User: How can a small helical protein grip a surface where greasy side chains lie among charges and exposed backbone, so that any polar group it buries needs a new partner? My target is the copper amine oxidase-like N-terminal domain-containing protein from Bacillales.

Target sequence: MQPLVKKIEASVISISVQSGLGIIETTSERDDSKTIVFQVTAETPLMTKDGQRLGVSAIPVKGKITVYVDSLTPLTMIQPPHVVPLLVIFEQYGKKGEVSVGVFDDRLFSDQLKLKLHVGSKTEIVDLTGKRVNSDMLVGRLLFVFYDKATRSKPVQANPMKIIVTNLKEN

Starting 64-residue minibinder: MSDAELEAEFEKLLQQAINLFRAFVRYARERGGDGDPSDEEARAFAAQLLRVYWRRFQAILEQR

Structure prediction before any mutation:
Amino acid sequence: MQPLVKKIEASVISISVQSGLGIIETTSERDDSKTIVFQVTAETPLMTKDGQRLGVSAIPVKGKITVYVDSLTPLTMIQPPHVVPLLVIFEQYGKKGEVSVGVFDDRLFSDQLKLKLHVGSKTEIVDLTGKRVNSDMLVGRLLFVFYDKATRSKPVQANPMKIIVTNLKEN
Amino acid sequence: MSDAELEAEFEKLLQQAINLFRAFVRYARERGGDGDPSDEEARAFAAQLLRVYWRRFQAILEQR
Repeated sequence: MQPLVKKIEASVISISVQSGLGIIETTSERDDSKTIVFQVTAETPLMTKDGQRLGVSAIPVKGKITVYVDSLTPLTMIQPPHVVPLLVIFEQYGKKGEVSVGVFDDRLFSDQLKLKLHVGSKTEIVDLTGKRVNSDMLVGRLLFVFYDKATRSKPVQANPMKIIVTNLKEN
Repeated sequence: MSDAELEAEFEKLLQQAINLFRAFVRYARERGGDGDPSDEEARAFAAQLLRVYWRRFQAILEQR
């Protein structure tokens, strides 16, 4: 069974910005001989793990990023791989939070993550373009869930600060 | 959403995809000795862009 997204951890070699596009040249943390190029636009979600949005120019050379990409993205047909990401997380030192990625049922439970969500009035719910969406969009779609505090229970329970809703779905 | 609004959203997405493809070609020219990406590489990246932007357009259709 293939997951809906791949997670890539990388260190920034260079960033260039031209005509509103960001080109992020990186090395993979798993294999520092492997270069991966990420292409981002102004609409690409780019943030710290507490959900604070930032511009691509805020990421320093040698900065560490975690990149989420569609699992169907081929990484071997172009050298170096060129990838349009779903979400970029800058792993800024001192930022709190955790990002969990998964599909939730009508009880807002993910069996894969063993995680139950409690969505409140303060939870920011947006799509990949940053547009606010209704909480009824949460069920059955791949979510990026940003939370700081979670219980030690089974399942783990969290009150997320932010949820990014995608249109990726399990069949 | 009106037909005009839907068409405007599609044009915006198409322009974003074109801009990403141009950036890809520029990268290859700056890094490669022969200039342009191979036909196989160009098709692979275009296919990635098609998948990305089709999904974004589908999300717009779902919100109608």

Expert: It has to match shape and polarity together, here with two helices. All the structures and binding outcomes I describe are computed predictions, not measurements.

User: What happens if binder Arg22 goes to Glu and Ala28 to His?

Expert: Both sit in helix 1, without steady target contact. The design is expected to be a stronger binder and becomes the incumbent, the best so far and the base for further mutations. Neither new residue makes steady contact, although binder Arg55 now rests against target Asn167. The contacts leave the gain unexplained.

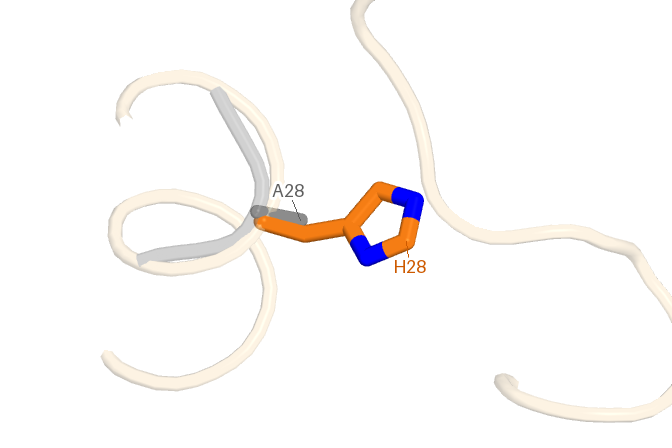
Ala28 to His, with the old side chain gray and the new one orange; target residues, blue in close-ups, are too distant to appear here. Throughout, dashed lines are the polar contacts of just the one model drawn; the text goes by what most predictions agree on, which may be fewer bonds.

User: What about Tyr27 to Arg with Phe45 to Leu?

Expert: Tyr27, in helix 1, hydrogen-bonds to target Glu25 and lies against Val37, Pro80 and His82. Phe45, in helix 2, nestles among target Gln39, Ile78, His82 and Val84. Predicted binding is far weaker, and no reliable bound arrangement emerges. Removing both rings probably costs much of the packing.

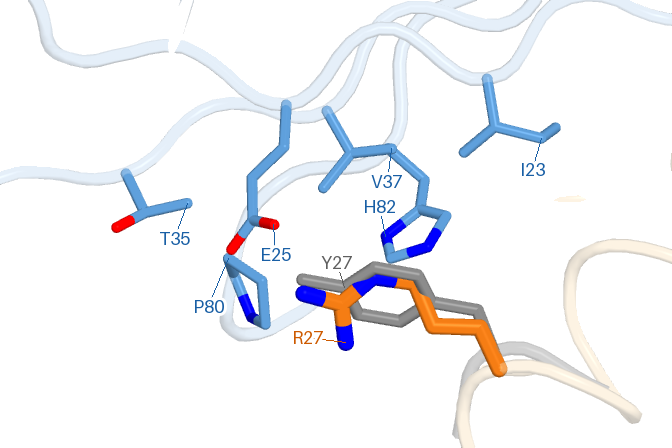
Tyr27 to Arg, overlaid on the earlier design's pose, near target Glu25, Val37, Pro80 and His82.

User: And Arg31 to Lys with Arg51 to Thr?

Expert: Arg31, in helix 1, forms a salt bridge with target Glu25, while Arg51, in helix 2, leans on target Leu72. This design underperforms in silico. Lys31 keeps the bridge, but Thr51 only grazes target Asp70, and binder Arg55 loses its packing against target Asn167. Threonine may be too short, though either mutation could contribute.

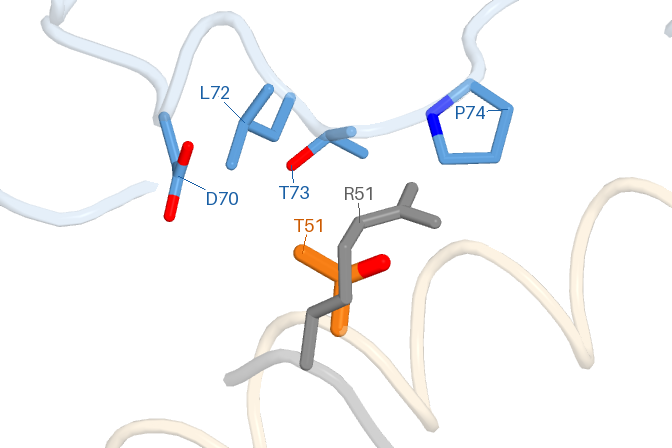
Arg51 to Thr beside target Asp70, Leu72, Thr73 and Pro74.

User: How do Ala23 to Gln and Phe45 to Ala fare?

Expert: Ala23, in helix 1, skims target Leu21, Ile23 and Gln39; Phe45 fills the space by target Ile78 and His82. The pair is expected to reduce affinity sharply. Gln23 meets target Leu21 and Ile23 and hydrogen-bonds to Gln39, but Ala45 hardly reaches Ile78, and binder Glu41 lets go of target Ile78 and Gln79. The missing ring likely outweighs the added contacts.

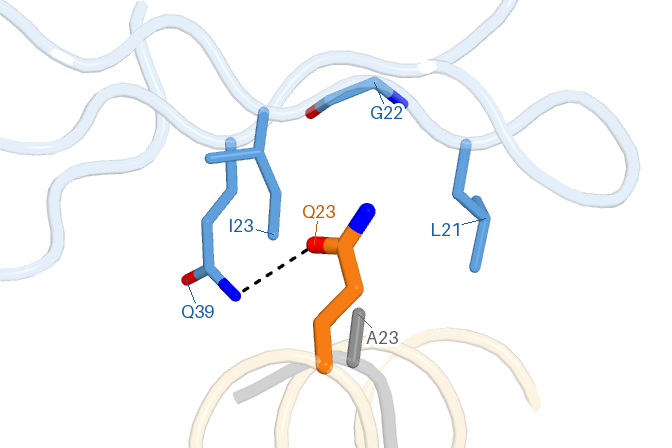
Ala23 to Gln beside target Leu21, Ile23 and Gln39.

User: What of Glu7 to Ile, Lys12 to Arg and Leu13 to Met?

Expert: Of these helix 1 residues, only Lys12 has a steady partner, forming a salt bridge with target Glu43. The design outperforms the incumbent in silico and replaces it. Arg12 keeps the bridge and binder Arg56 joins it, while binder Gln16 trades its hydrogen bond to Glu43 for packing against target Thr41. Better charge pairing may help, but no single mutation can be credited.

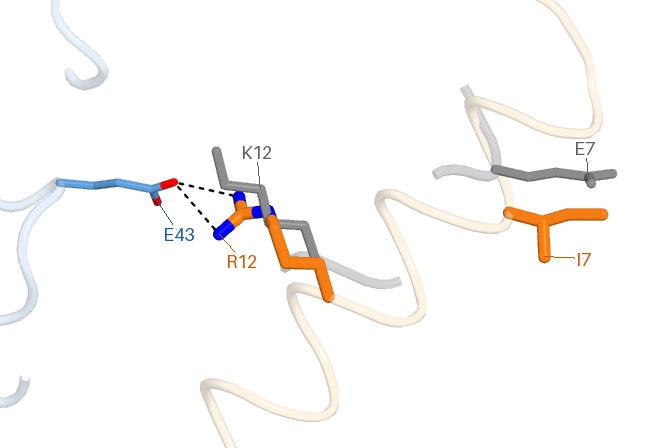
Lys12 to Arg and Glu7 to Ile, with target Glu43.

User: Suppose Tyr27 goes to Glu, Arg31 to Trp and Phe45 to Trp?

Expert: Tyr27 and Arg31 both engage target Glu25, and Phe45 sits against target Ile78, His82 and Val84. This is expected to be a far weaker binder, with no trustworthy placement on the target. Plausibly, Glu27 repels Glu25 just as its positive partner disappears, and Trp45 crowds its site.

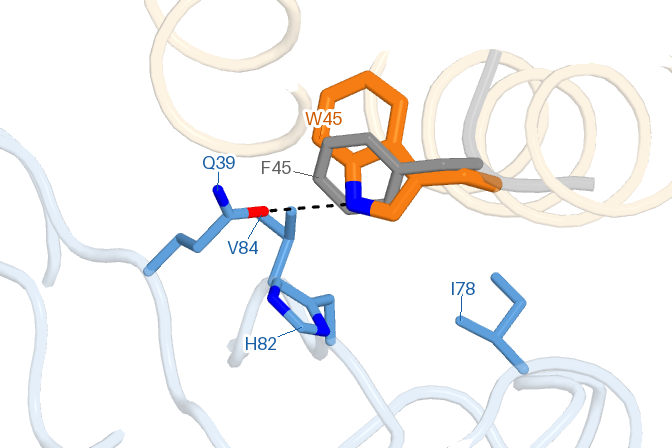
Phe45 to Trp among target Gln39, Ile78, His82 and Val84.

User: What about Glu41 to Gln, Phe45 to Tyr and Glu62 to Gln?

Expert: Along helix 2, Glu41 touches target Ile78 and hydrogen-bonds to the Gln79 backbone, Phe45 also meets Ile78, and Glu62 pairs with target Arg141. The mutations are predicted to impair binding. Tyr45 retains the ring's contacts and adds a hydrogen bond to target Gln39, but Gln41 loosens and Gln62 has no steady partner. Losing the acids may therefore matter more than adding the hydroxyl.

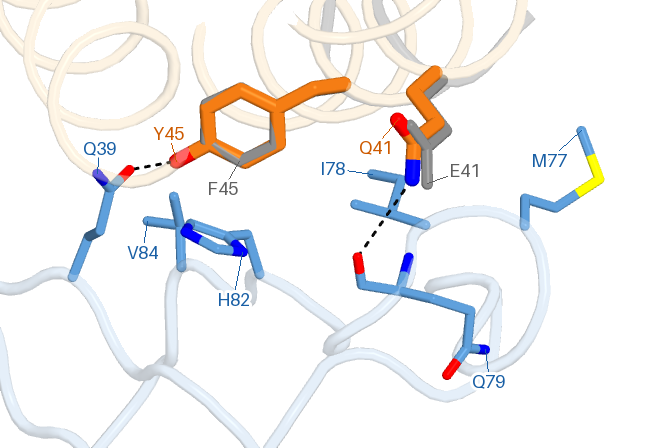
Phe45 to Tyr and Glu41 to Gln near target Gln39, Ile78, Gln79 and His82.

User: And Arg26 to Thr, Tyr27 to Gln and Glu41 to Asp?

Expert: The old residues hydrogen-bond to target Gln18, Glu25 and the Gln79 backbone, respectively. Predicted binding is much weaker. Thr26 only brushes Gln18, and Gln27 touches target Ile23 and His82 but misses Glu25. Asp41 bonds to the backbone of target Met77 and Ile78, while binder Ala44 and Phe45 lose Ile78, suggesting that this loop fits less well.

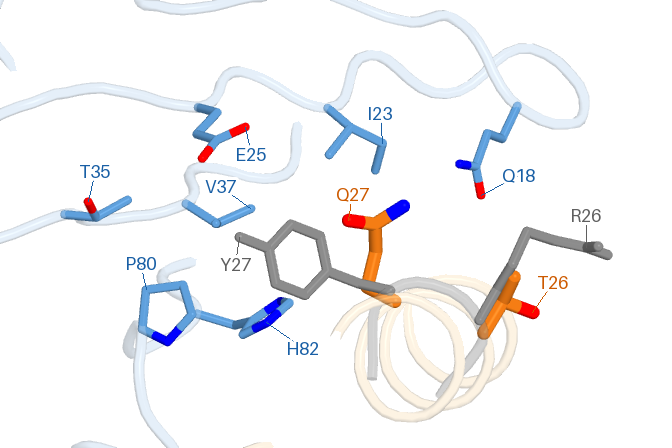
Tyr27 to Gln and Arg26 to Thr near target Gln18, Ile23, Glu25 and His82.

User: What if Tyr27 to Gln comes with Glu41 to Gln and Ala44 to Ile?

Expert: Ala44, in helix 2, rests on target Met77 and Ile78; Tyr27 and Glu41 bond to target Glu25 and Gln79. The design underperforms badly in silico. Ile44 additionally reaches target Pro74, but those hydrogen bonds vanish and binder Phe45 loses target Gln39 and Ile78. Gln27 is a suspect shared with the previous design, though both also alter position 41.

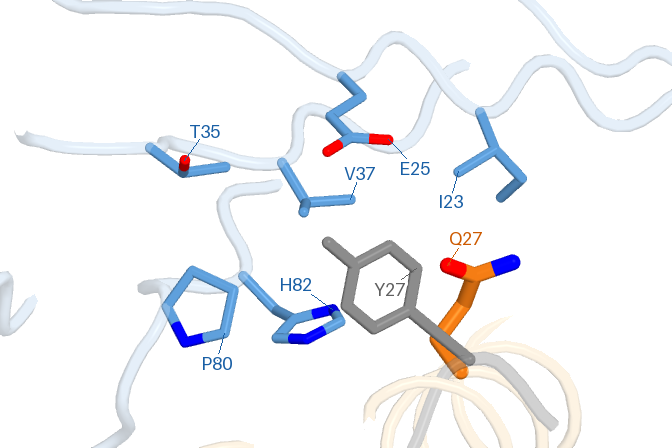
Tyr27 to Gln near target Ile23, Glu25, Val37 and His82.

User: How about Arg12 to Lys, Gln16 to His and Leu20 to Ile?

Expert: In helix 1, Arg12 pairs with target Glu43, Gln16 touches target Thr41, and Leu20 lies against target Leu21, Gln39 and Thr41. The combination is expected to reduce affinity. Lys12 and His16 keep their partners, but Ile20 exchanges Thr41 for target Val84, and binder Phe45 loses Gln39. Isoleucine's branching near the backbone might disturb the fit.

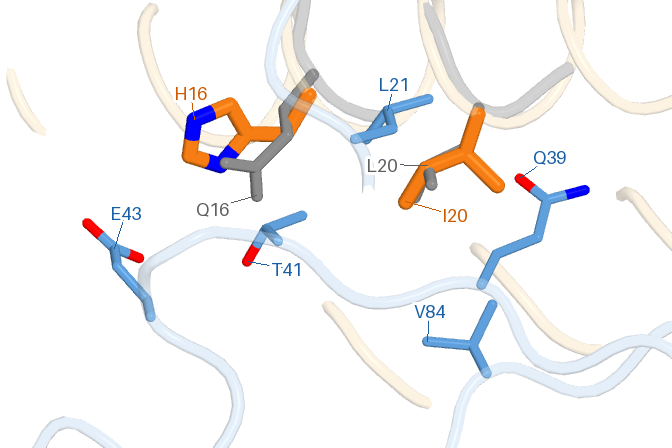
Leu20 to Ile and Gln16 to His near target Leu21, Gln39, Thr41 and Val84.

User: What follows from Gln16 to Lys and Gln48 to Asn?

Expert: Gln16 touches target Thr41. Gln48, in helix 2, hydrogen-bonds to the backbone of target His82 and Val84 and contacts Val83. Predicted binding is far weaker, and the binder's position is uncertain. The shorter asparagine may be unable to span those backbone groups, although Lys16 could also contribute.

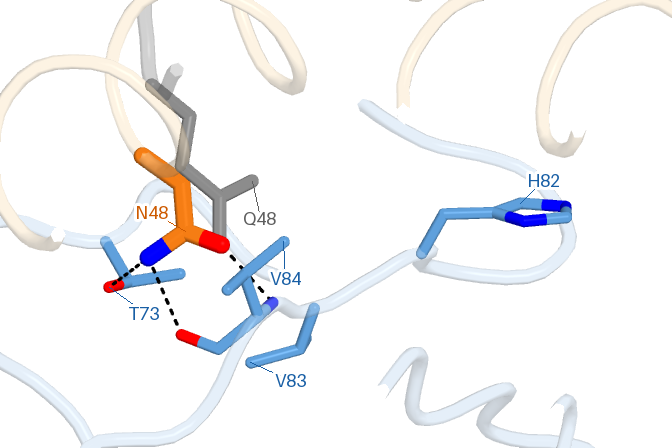
Gln48 to Asn beside target Thr73, His82, Val83 and Val84.

User: And Asn19 to Asp with Ala59 to Leu?

Expert: Asn19, in helix 1, grazes target Leu21; Ala59, in helix 2, grazes target Asn167. The pair is predicted to improve binding, making this the incumbent. Asp19 stays peripheral, while Leu59 settles against target Arg141 and Asn167, and binder Arg55 releases Asn167. Leucine plausibly fills spare space, but its effect is not isolated, and binder Gln16 and Leu20 also regain hydrogen bonds to target Glu43 and Gln39.

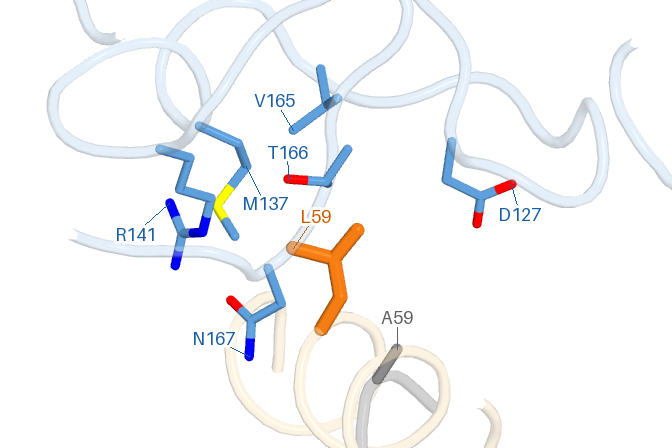
Ala59 to Leu near target Met137, Arg141, Val165 and Asn167.

User: What about His28 to Phe and Ala44 to Met?

Expert: His28 now skims target Ile78, Gln79 and His82, and Ala44 rests on target Met77 and Ile78. Predicted binding is essentially unchanged, so the incumbent stays. Phe28 meets His82 and Met44 adds target Pro74, while binder Leu20 loses packing against target Gln39. Extra bulk here seems to bring no net benefit.

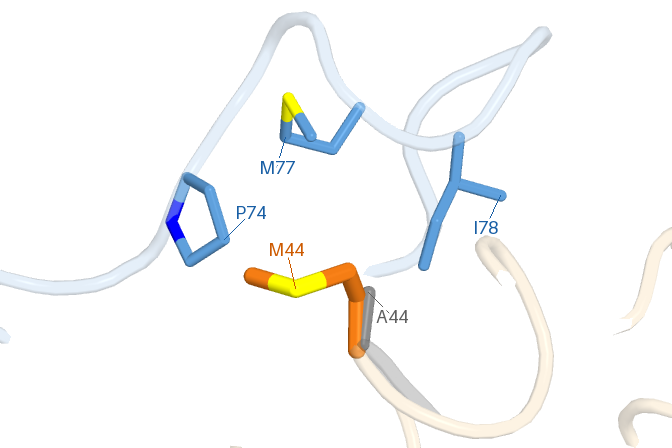
Ala44 to Met beside target Pro74, Met77 and Ile78.

User: How do Phe24 to Leu and Tyr53 to Ile compare?

Expert: Phe24, in helix 1, covers target Ile78 and His82; Tyr53, in helix 2, scarcely reaches target Thr41. This is expected to be a weaker binder. Leu24 keeps only His82, Ile53 has no steady contact, and binder Ala44 also loses Ile78. Poorer coverage of that hydrophobic side chain is a likely cost.

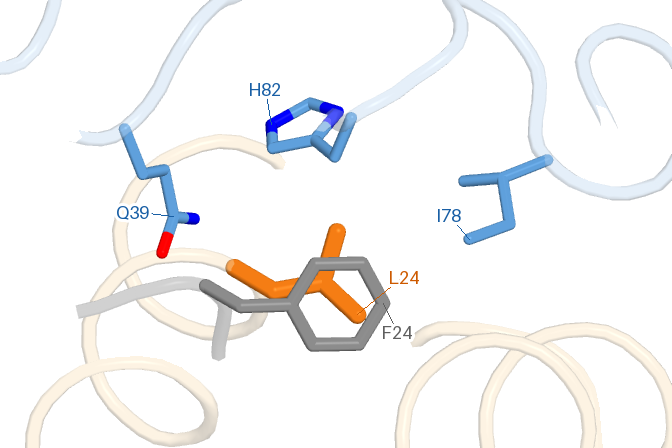
Phe24 to Leu beside target Gln39, Ile78 and His82.

User: And Phe24 to Leu with Gln48 to Asn and Tyr53 to Phe?

Expert: Phe24 and Tyr53 start as just described, and Gln48 holds the backbone of target His82 and Val84. These mutations are predicted to impair binding severely. Leu24 again loses target Ile78, and Phe53 lacks a steady partner. Asn48 bonds to target Thr73 and the Val84 backbone but misses His82. The larger drop points toward Asn48, although position 53 differs too.

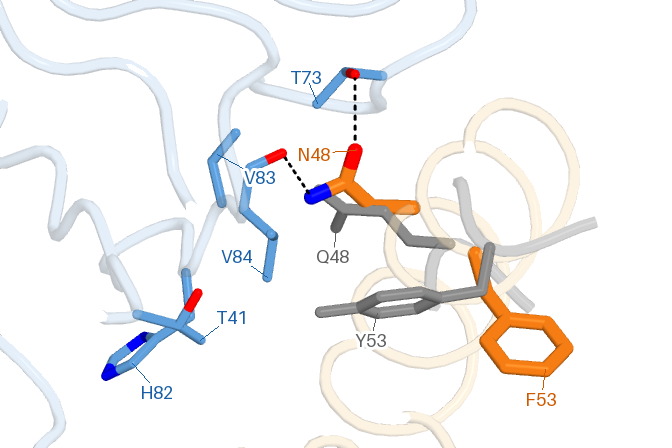
Gln48 to Asn and Tyr53 to Phe near target Thr41, Thr73, His82 and Val84.

User: What happens with Glu40 to Thr and Phe45 to Ile?

Expert: Glu40, in helix 2, brushes target Met77, while Phe45 contacts target Gln39, Ile78, His82 and Val84. The design underperforms in silico. Thr40 remains marginal, Ile45 keeps only Ile78, and binder Glu41 loses its bond to target Gln79. Hydrophobicity without the ring's reach appears insufficient.

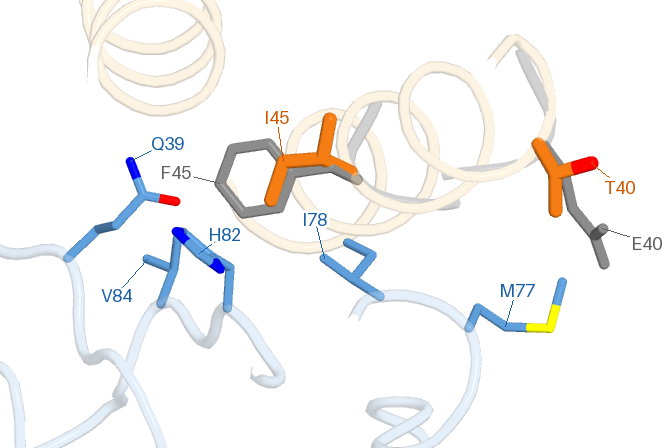
Phe45 to Ile and Glu40 to Thr near target Met77, Ile78, His82 and Val84.

User: What of Tyr27 to Leu and Arg55 to Glu?

Expert: Tyr27 bonds to target Glu25 amid Ile23, Val37, Pro80 and His82. Arg55, in helix 2, pairs with target Asp70 and touches Leu168. Predicted binding is weaker. Leu27 retains only Ile23 and His82, and Glu55 only Leu168. Lost polar partners, reduced packing and possible repulsion from Asp70 could all contribute.

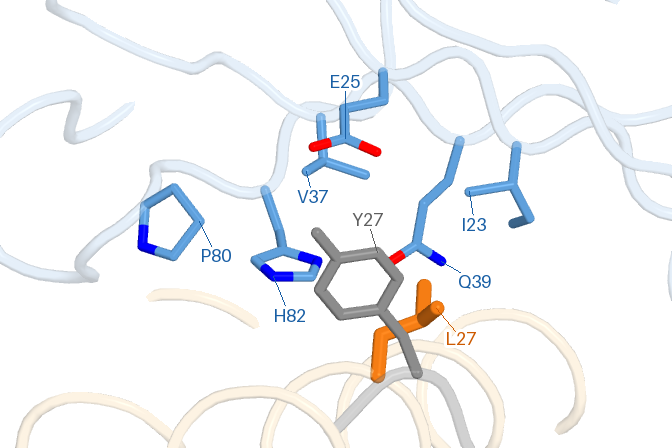
Tyr27 to Leu near target Ile23, Glu25, Val37 and His82.

User: And Leu20 to Trp with Arg26 to His?

Expert: Leu20 lies against target Gln39, Thr41 and Val84, with a backbone hydrogen bond to Gln39; Arg26 bonds to target Gln18. The pair is expected to reduce affinity greatly. Yet His26 keeps Gln18, and Trp20 keeps most of leucine's contacts and adds target Leu21. Binder Tyr27 and Phe45 lose target Ile23 and Gln39, respectively, hinting at crowding, but the contacts do not explain so large a drop.

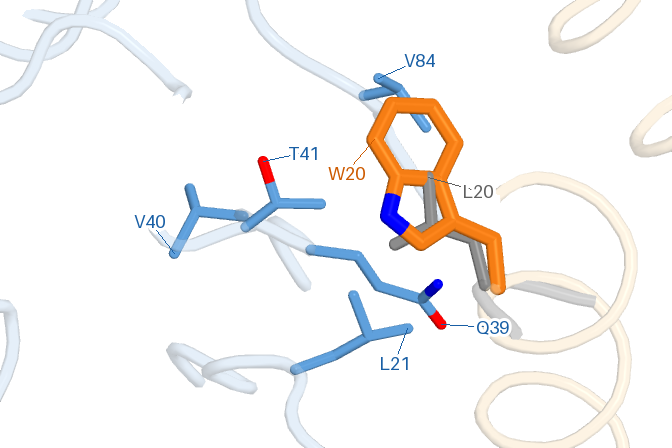
Leu20 to Trp among target Leu21, Gln39, Thr41 and Val84.

User: Which design is best overall?

Expert: It is the incumbent carrying Glu7 to Ile, Lys12 to Arg, Leu13 to Met, Asn19 to Asp, Arg22 to Glu, Ala28 to His and Ala59 to Leu. It is expected to be a far stronger binder than the start, and its interface is modelled with confidence.

Its sequence: MSDAELIAEFERMLQQAIDLFEAFVRYHRERGGDGDPSDEEARAFAAQLLRVYWRRFQLILEQR

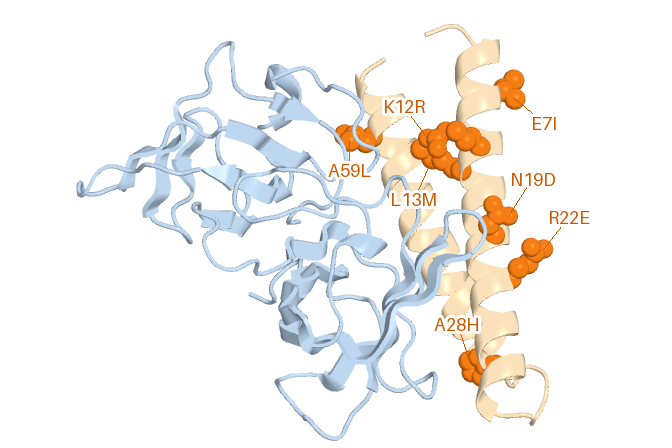
The final complex, with the target pale blue, the binder pale orange and side chains that differ from the start as orange spheres.

User: So what does this target want from a binder?

Expert: The predictions favor an aromatic center, with binder Phe24 and Phe45 against target Ile78 and His82, and binder Tyr27 offering both a ring for packing and a hydroxyl for target Glu25. Beside these, they favor leucine at binder position 20, and Glu41 and Gln48 with the length and chemistry to hydrogen-bond to the target's loop backbone.

Around that center, they favor complementary charges: binder Arg12, Arg31 and Arg55 facing target Glu43, Glu25 and Asp70, and binder Glu62 facing target Arg141 and Lys169. Binder Arg26, Arg51 and Leu59 reach out to target Gln18, Leu72 and Asn167, respectively.

The predicted gains all come from changing the periphery while preserving the center. Because the mutations come in groups, lessons about single positions remain inferences, but the predictions argue against removing the central rings, shortening Gln48, placing tryptophan at binder position 20 or 45, or giving up salt bridges.